Side-chain swaps in a nanobody designed against Sigma-W

The target was the DNA-directed RNA polymerase ECF-type sigma factor (Sigma-W) from Blastopirellula.

Target sequence: MKICGLDVEKLTSLYFDRIHRAALLMSGNAWDADDLAQEVFLIVANDPTKFEGRSSHYTYLYGILLNLERRLRRKRRMHQEKTEKLAQRQDGPTAAVAADVPVVSEEWKRSLWSVAAELPDGQRQAIVLRFGEELPYQEIADILGCPLGTVKSRIFHGLGTLRKLVAESPGQLREIPRELGDAQSDVI

Starting nanobody, numbered sequentially along the chain: QWQLVESGGGLVQAGGSLRLSCTASGFTFSRADMGWYRQTAGNEREWVAFITRSGRTTYADSVKGRFTISRDNAKNTVYLQMNSLKPEDTAVYYCAADRFLSPPYFHWGQGTPVTVSS

Co-folded model of the target and the binder:
Amino acid sequence: MKICGLDVEKLTSLYFDRIHRAALLMSGNAWDADDLAQEVFLIVANDPTKFEGRSSHYTYLYGILLNLERRLRRKRRMHQEKTEKLAQRQDGPTAAVAADVPVVSEEWKRSLWSVAAELPDGQRQAIVLRFGEELPYQEIADILGCPLGTVKSRIFHGLGTLRKLVAESPGQLREIPRELGDAQSDVI
Amino acid sequence: QWQLVESGGGLVQAGGSLRLSCTASGFTFSRADMGWYRQTAGNEREWVAFITRSGRTTYADSVKGRFTISRDNAKNTVYLQMNSLKPEDTAVYYCAADRFLSPPYFHWGQGTPVTVSS
Repeated sequence: MKICGLDVEKLTSLYFDRIHRAALLMSGNAWDADDLAQEVFLIVANDPTKFEGRSSHYTYLYGILLNLERRLRRKRRMHQEKTEKLAQRQDGPTAAVAADVPVVSEEWKRSLWSVAAELPDGQRQAIVLRFGEELPYQEIADILGCPLGTVKSRIFHGLGTLRKLVAESPGQLREIPRELGDAQSDVI
Repeated sequence: QWQLVESGGGLVQAGGSLRLSCTASGFTFSRADMGWYRQTAGNEREWVAFITRSGRTTYADSVKGRFTISRDNAKNTVYLQMNSLKPEDTAVYYCAADRFLSPPYFHWGQGTPVTVSS
């Protein structure tokens, strides 16, 4: 085995769960997270030579995931726009009646991440790196290629938006905004 | 500037055991993935075992079942427990670190020699 080489089977055993968790935090739903995570490792399996030298293994996988998730969002935006145009002159099929988030503790976190999935890309990615990957602000700034103050601003405004969206939701999410406010205050 | 310092090597008879240690400084150890590599004279270094920051492990087929990698984040230390040693395990063993989204050169310590006599 070469100095830096781990094969795809080994990489999958090391990193599948972490990539899947990142995919869930980015996409906000389990079906997309499953598909995205599988596709990351299919891409690596189909062209392992794209691994450059002595790069970080997880960094490479994370970059693939980020590109895939962005493509999925763009594809769905285009589909939603087309569907809305076709439905303009009738009652149309609509989304099911919105239901409140279930009361189970871990399920509120998944529902919060589904709300977070609607944030602008810059805010969402900063929050995922800060709270999902637990990186310090300066490392996030280096990763995103922006000043430290920009990272702090994106996290601050993203948490504020989450707090507002959660406060407007009926049921269990209504009682979470204090935790979001506390996290937002810690940014400053 | 980070450092990796290996220790615990030596001479052991076939069937014996050794425990290698690698102590790290100069970076946030708990967020690094860690590995053990080995090198014999005239050959390239080969990967032996890997452990992620979350504790997931994988092993080269030649050592699976005999070697165990572990880490102690409080001591900034990664270990390689080597059991049922064979003469083929004779090598210089090197520790390396792999960091998420930091430009990583695998830094190697000085290496610790392991000799397994038949």

Every structure and outcome here reflects a computed view of the interface, not a laboratory measurement.

In the first trial, introducing T58R/R99H was predicted to lower binding sharply. In the starting binder, T58 in CDR2 lay against target K10 and L14, while R99 in CDR3 formed a salt bridge with target E139 and a backbone hydrogen bond to target S56. The variant could not be placed reliably. Putting a positive charge beside a lysine and removing one from beside a glutamate were both plausible causes. The starting design remained the baseline.

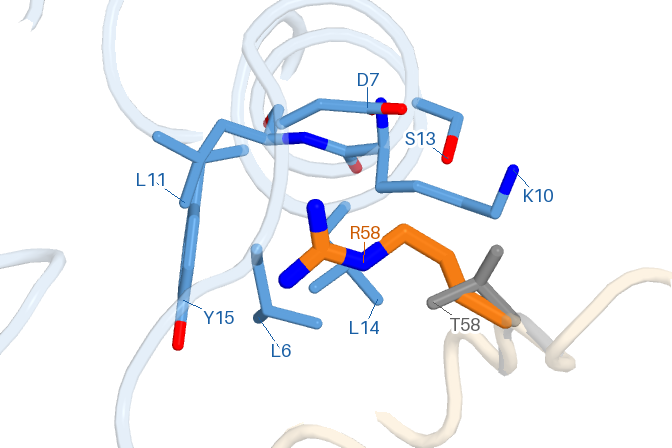
T58R laid onto the earlier pose near target K10 and L14, with the old side chain gray, the new one orange and target residues blue. Only one of the repeated predictions is pictured each time, with dashes for its possible hydrogen bonds; the description keeps to bonds found in a majority of the models.

T58V was computed to be a probable improvement. Valine touched target K10 and L14 just as threonine had, and binder S102 gained a hydrogen bond to target E139. The swap replaced a hydroxyl with a methyl group at nearly constant size, which presumably suited the leucine and the hydrocarbon stem of the lysine. It was carried into the baseline.

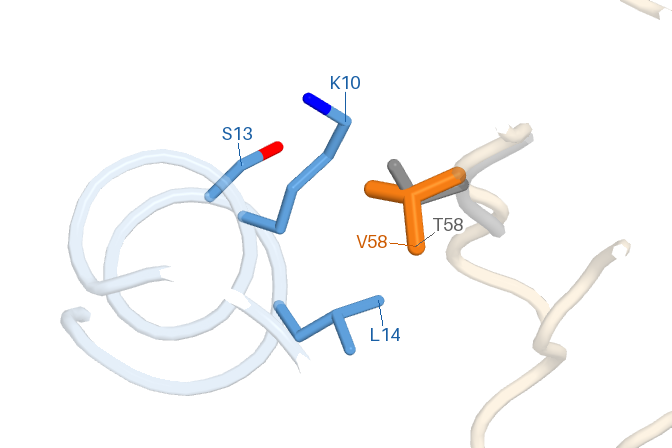
T58V beside target K10, S13 and L14.

R56K/F106M, applied to this binder, yielded a tighter predicted complex. Binder K56 kept the arginine's contact with target L14 and its salt bridge to target D17. Binder F106 had rested against target S55 and H57, whereas M106 made a backbone-to-backbone hydrogen bond with target R54. Binder R99 regained its backbone bond to target S56, and binder S102 lost its bond to target E139. A flexible methionine may have let CDR3 settle better, but neither swap was tested alone. Both were kept.

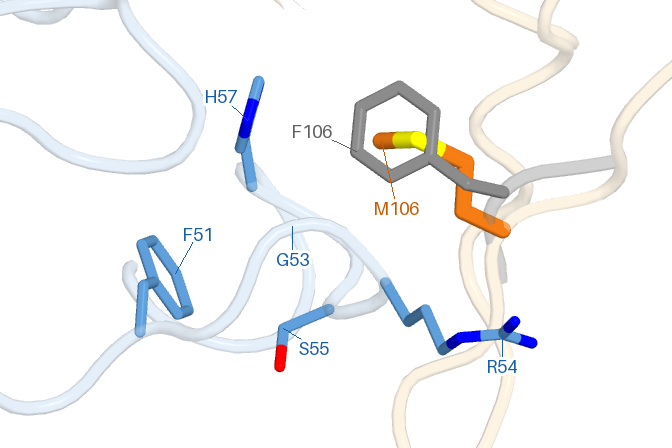
F106M near target R54, S55 and H57.

With T57L/Y105F in place, the binder was expected to hold the target more loosely. Binder residue 57 only grazed target L14 in either form. Binder Y105 had brushed target R54 and S56, while F105 settled against target S55, and the neighboring binder M106 lost its bond to target R54. This suggested an unfavorable shift in CDR3, though the contacts did not establish the cause. The baseline stood.

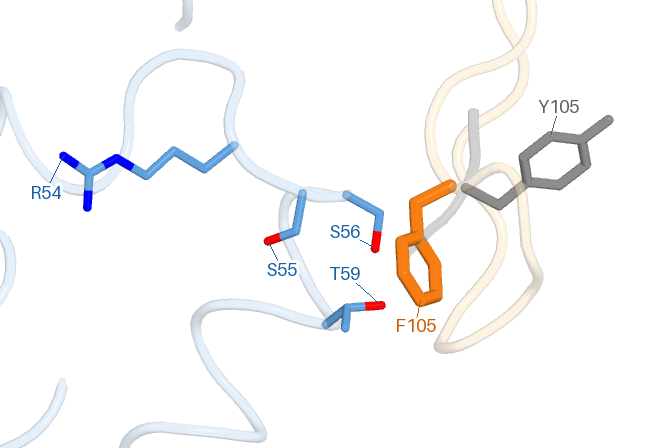
Y105F near target R54, S55 and S56.

Introducing R53W/F100D was predicted to weaken binding greatly. Binder F100 had filled a largely hydrophobic pocket formed by target Y58, T59, Y62, L129, E133, L135 and I143. Aspartate retained only Y58 of these, adding a salt bridge to target R18 and a hydrogen bond to target S56. Binder W53 lacked the arginine's salt bridge to target E133, and binder F50 and D98 lost contacts around target S56 and H57. The new polar bonds apparently could not repay these losses, and neither swap was kept.

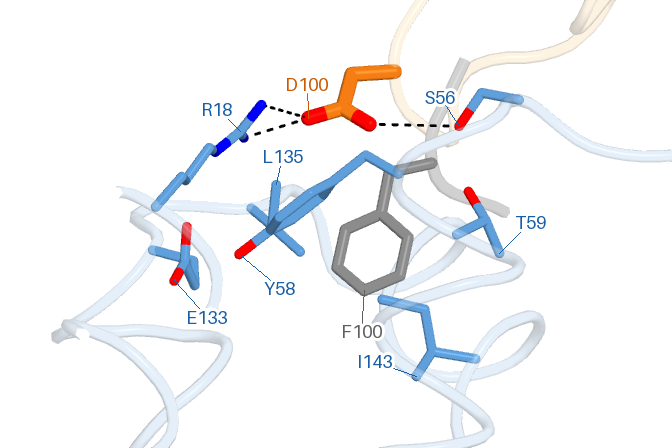
F100D among target R18, S56, Y58, L135 and I143.

The computed verdict on F100M/Y105F was a probable impairment, and a large one. The pair altered both the binder's pocket-filling residue and its light contact with target R54 and S56, and no dependable binding arrangement emerged. Methionine is hydrophobic but lacks a broad, rigid ring, which may have mattered beside target Y58 and Y62. Y105F could have contributed too. Both were dropped.

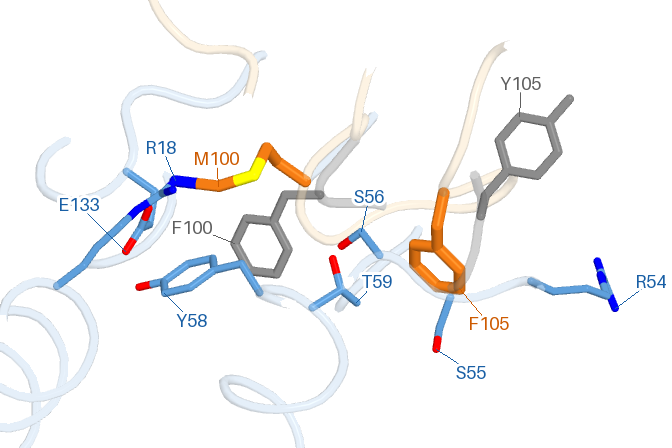
F100M/Y105F with target R54, S55, Y58 and T59.

R53N yielded a looser binder in the prediction. Binder R53 had lain along target R18, despite their like charges, and reached target E133 for a salt bridge. The shorter, neutral asparagine only skimmed that arginine and made no bridge. In this baseline, the long side chain's contacts seemed to outweigh the repulsion, and R53 stayed.

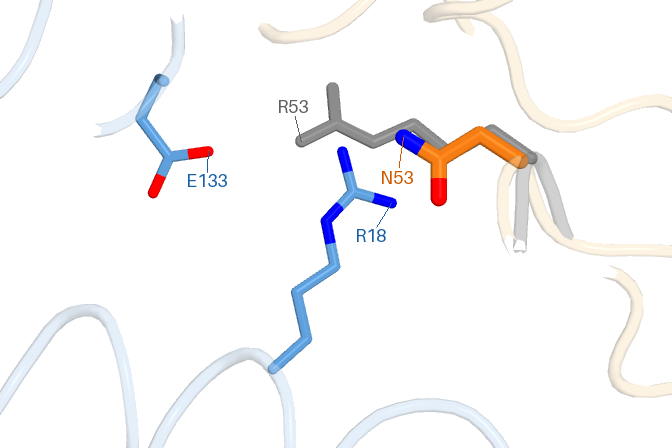
R53N with target R18 and E133.

Once R53Q/D98T was introduced, the binder was modelled as binding far more loosely. Its position on the target was too uncertain for new contacts to be read. Glutamine could not supply the charge that had paired with target E133, and threonine may have disrupted the hydrogen bonds from binder D98 to target S56 and the backbone of target H57. The baseline was unchanged.

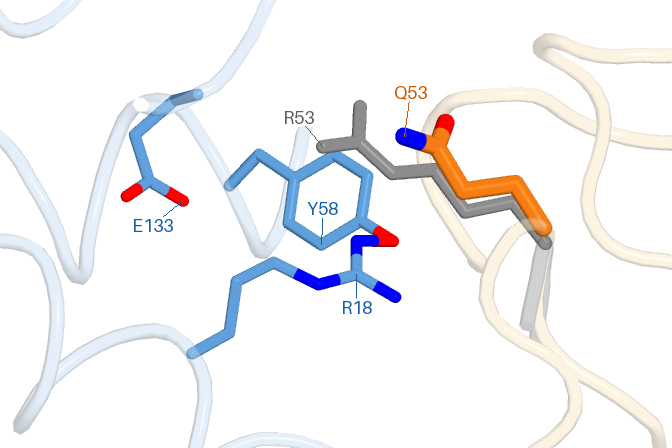
R53Q near target R18, Y58 and E133.

Introducing D33I/V58Q was predicted to reduce binding steeply. Binder D33 in CDR1 had touched target Y15 and hydrogen-bonded to it, which an isoleucine side chain cannot do. Glutamine put a longer, polar group where binder V58 had met target K10 and L14. Either mismatch might explain why the variant found no trustworthy placement, and the pair was discarded.

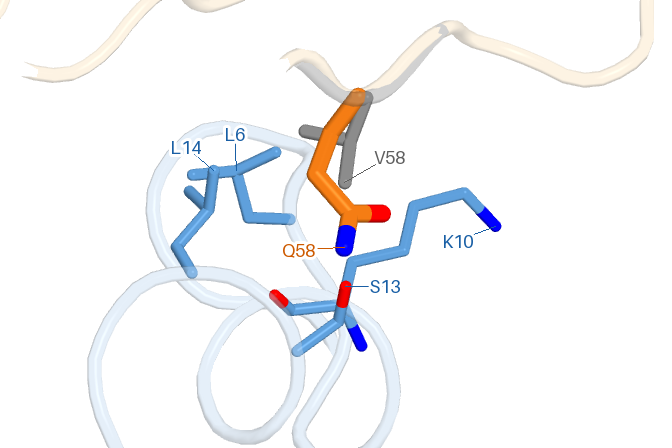
V58Q laid onto the earlier pose near target L6, K10 and L14.

T57N/M106E came out of the calculation as a probable, severe impairment. Binder residue 57 still made only glancing contact with target L14. Binder E106 lost the backbone bond to target R54 and found no stable partner. Elsewhere, binder R31 gained contact with target E134, while binder F100 lost touch with target L129. These modest changes did not fully explain so large a drop. Neither swap was retained.

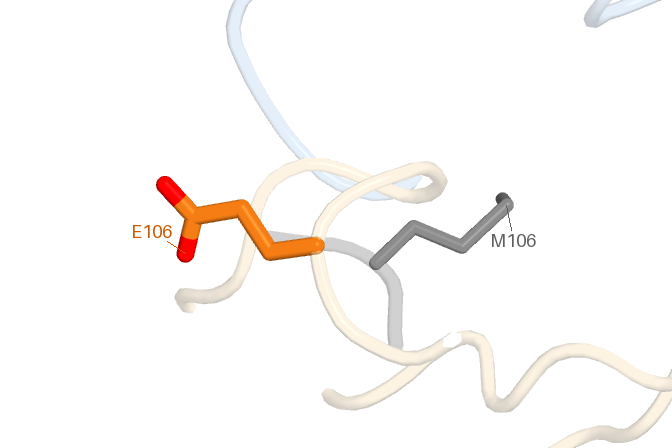
M106E with the old binder laid onto the new pose and no target residue near enough to draw.

L101G/P104G, applied to the baseline, gave a binder predicted to be tighter. Binder G101 gave up the leucine's contact with target E139 but kept its backbone hydrogen bond to target T59. Binder P104 had sat loosely by target S55, S56 and T59, whereas G104 bonded backbone to backbone with S56, and binder R99 lost its own bond to that serine. Glycine has the amide hydrogen that proline lacks and permits more backbone angles, so the loop may have fitted more closely. The two swaps entered the baseline together.

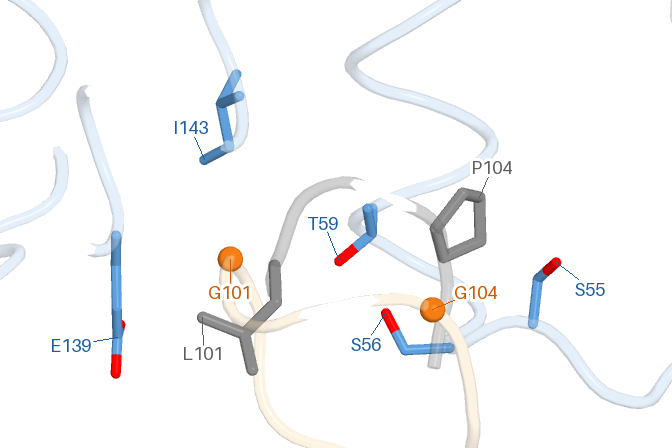
L101G/P104G near target S56, T59 and E139.

With K56R/R99G in place, the binder was expected to bind much more weakly. Binder R56 still met target L14 but lacked the lysine's salt bridge to target D17. Binder G99 made a backbone bond to target S56, while the bridge to target E139 disappeared. Losing both charge pairs was a likely cause, although arginine at position 56 had reached the aspartate in the starting design. The baseline held.

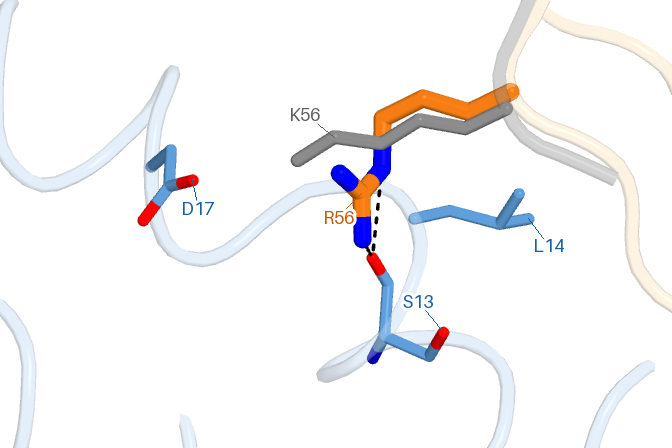
K56R beside target S13, L14 and D17.

Introducing R53D/M106Q was predicted to leave binding roughly intact. By this stage binder R53 lay against target R18 without bridging to target E133, so it may have had less to lose, and the lightly touching aspartate removed a like-charge pairing. Binder Q106 lost the backbone bond to target R54, and binder Y37 and R45 lost contacts with the target's N-terminus, while binder R99 recovered its bond to target S56. Gains and losses may have cancelled. The baseline was not replaced.

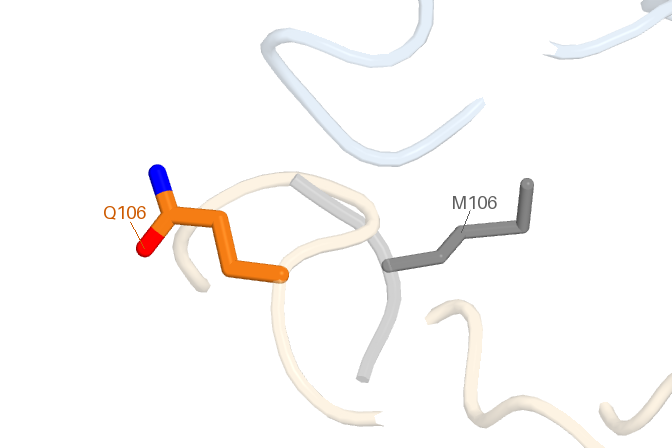
M106Q with the old binder laid onto the new pose and no target residue within drawing range.

For D33W, the prediction was a probable impairment of large size. The swap replaced the binder's small hydrogen-bonding partner for target Y15 with a bulky ring system, and the complex could no longer be modelled with confidence. Crowding, loss of the bond, or both could have been responsible. D33 was kept.

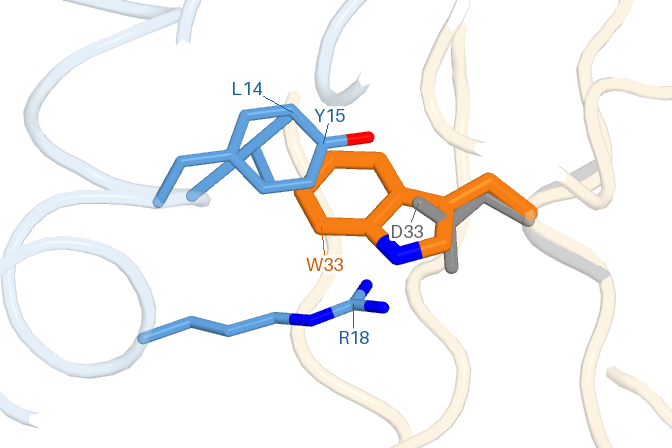
D33W laid onto the earlier pose near target L14, Y15 and R18.

D98H yielded a far looser predicted binder. In the baseline, binder D98 nestled against target S56 and H57 and hydrogen-bonded to both, including the histidine's backbone. The variant had no well-defined placement, but a larger, mostly neutral ring seemed unlikely to reproduce the bonds of a compact carboxylate. The swap was rejected.

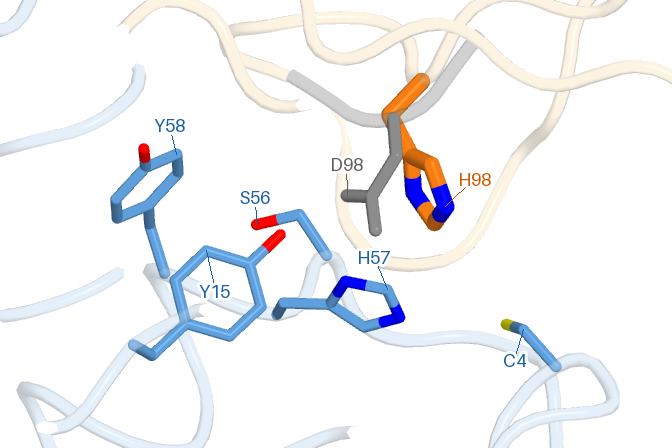
D98H among target Y15, S56, H57 and Y58.

Once T52K/D98W was made, the binder was computed to hold the target much more loosely. Binder T52 had fitted against target L14 and Y15, an awkward setting for a long, charged lysine, and tryptophan removed the carboxylate that had bonded to target S56 and H57. No reliable complex emerged. Given D98H, the swap at position 98 may have been enough, leaving the effect of T52K unknown. Neither was carried forward.

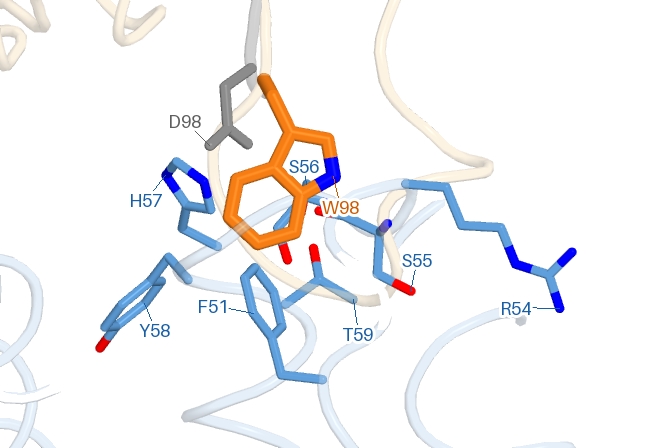
D98W laid onto the earlier pose near target S55, S56, H57 and Y58.

The best design overall carried R56K/V58 in CDR2 and three changes in CDR3, making the full set R56K/T58V/L101G/P104G/F106M. It was predicted to bind far better than the starting nanobody, with moderate confidence in its modelled interface.

Final sequence: QWQLVESGGGLVQAGGSLRLSCTASGFTFSRADMGWYRQTAGNEREWVAFITRSGKTVYADSVKGRFTISRDNAKNTVYLQMNSLKPEDTAVYYCAADRFGSPGYMHWGQGTPVTVSS

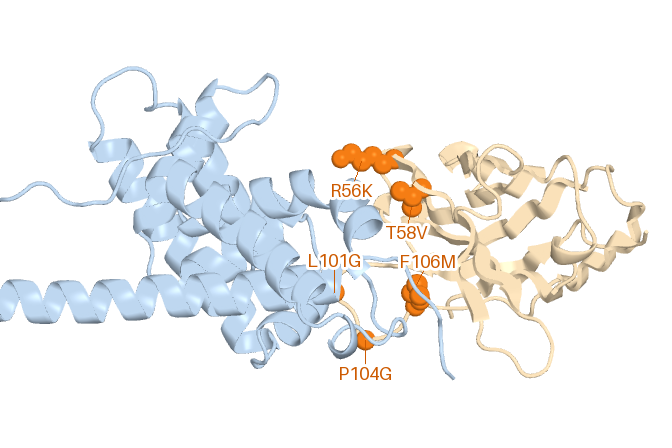
The final complex, with the target pale blue, the binder pale orange and the side chains that differ from the start as orange spheres.

Against this target, the predictions favored a binder with an aromatic anchor and small polar partners nearby. Binder F100 filled the pocket around target Y58, Y62 and L135, and both variants that replaced it fared badly, though each carried a second swap. The evidence was more direct for the aspartates at binder positions 33 and 98, facing target Y15 and the S56 and H57 pair, where single swaps to larger rings were very costly.

Around target L14, the predictions favored a small hydrophobic residue at binder position 58, alongside the retained F50 and T52. Positive side chains at binder positions 56 and 99 matched target D17 and E139. In CDR3, the glycine pair at 101 and 104 and methionine at 106 accompanied backbone bonds to target T59, S56 and R54, while the value of binder R53 appeared to depend on context. The changes to avoid were added bulk at either aspartate and, on the less direct evidence of paired swaps, long polar side chains at 58, loss of the salt bridges at 56 and 99, and removal of the ring at 100.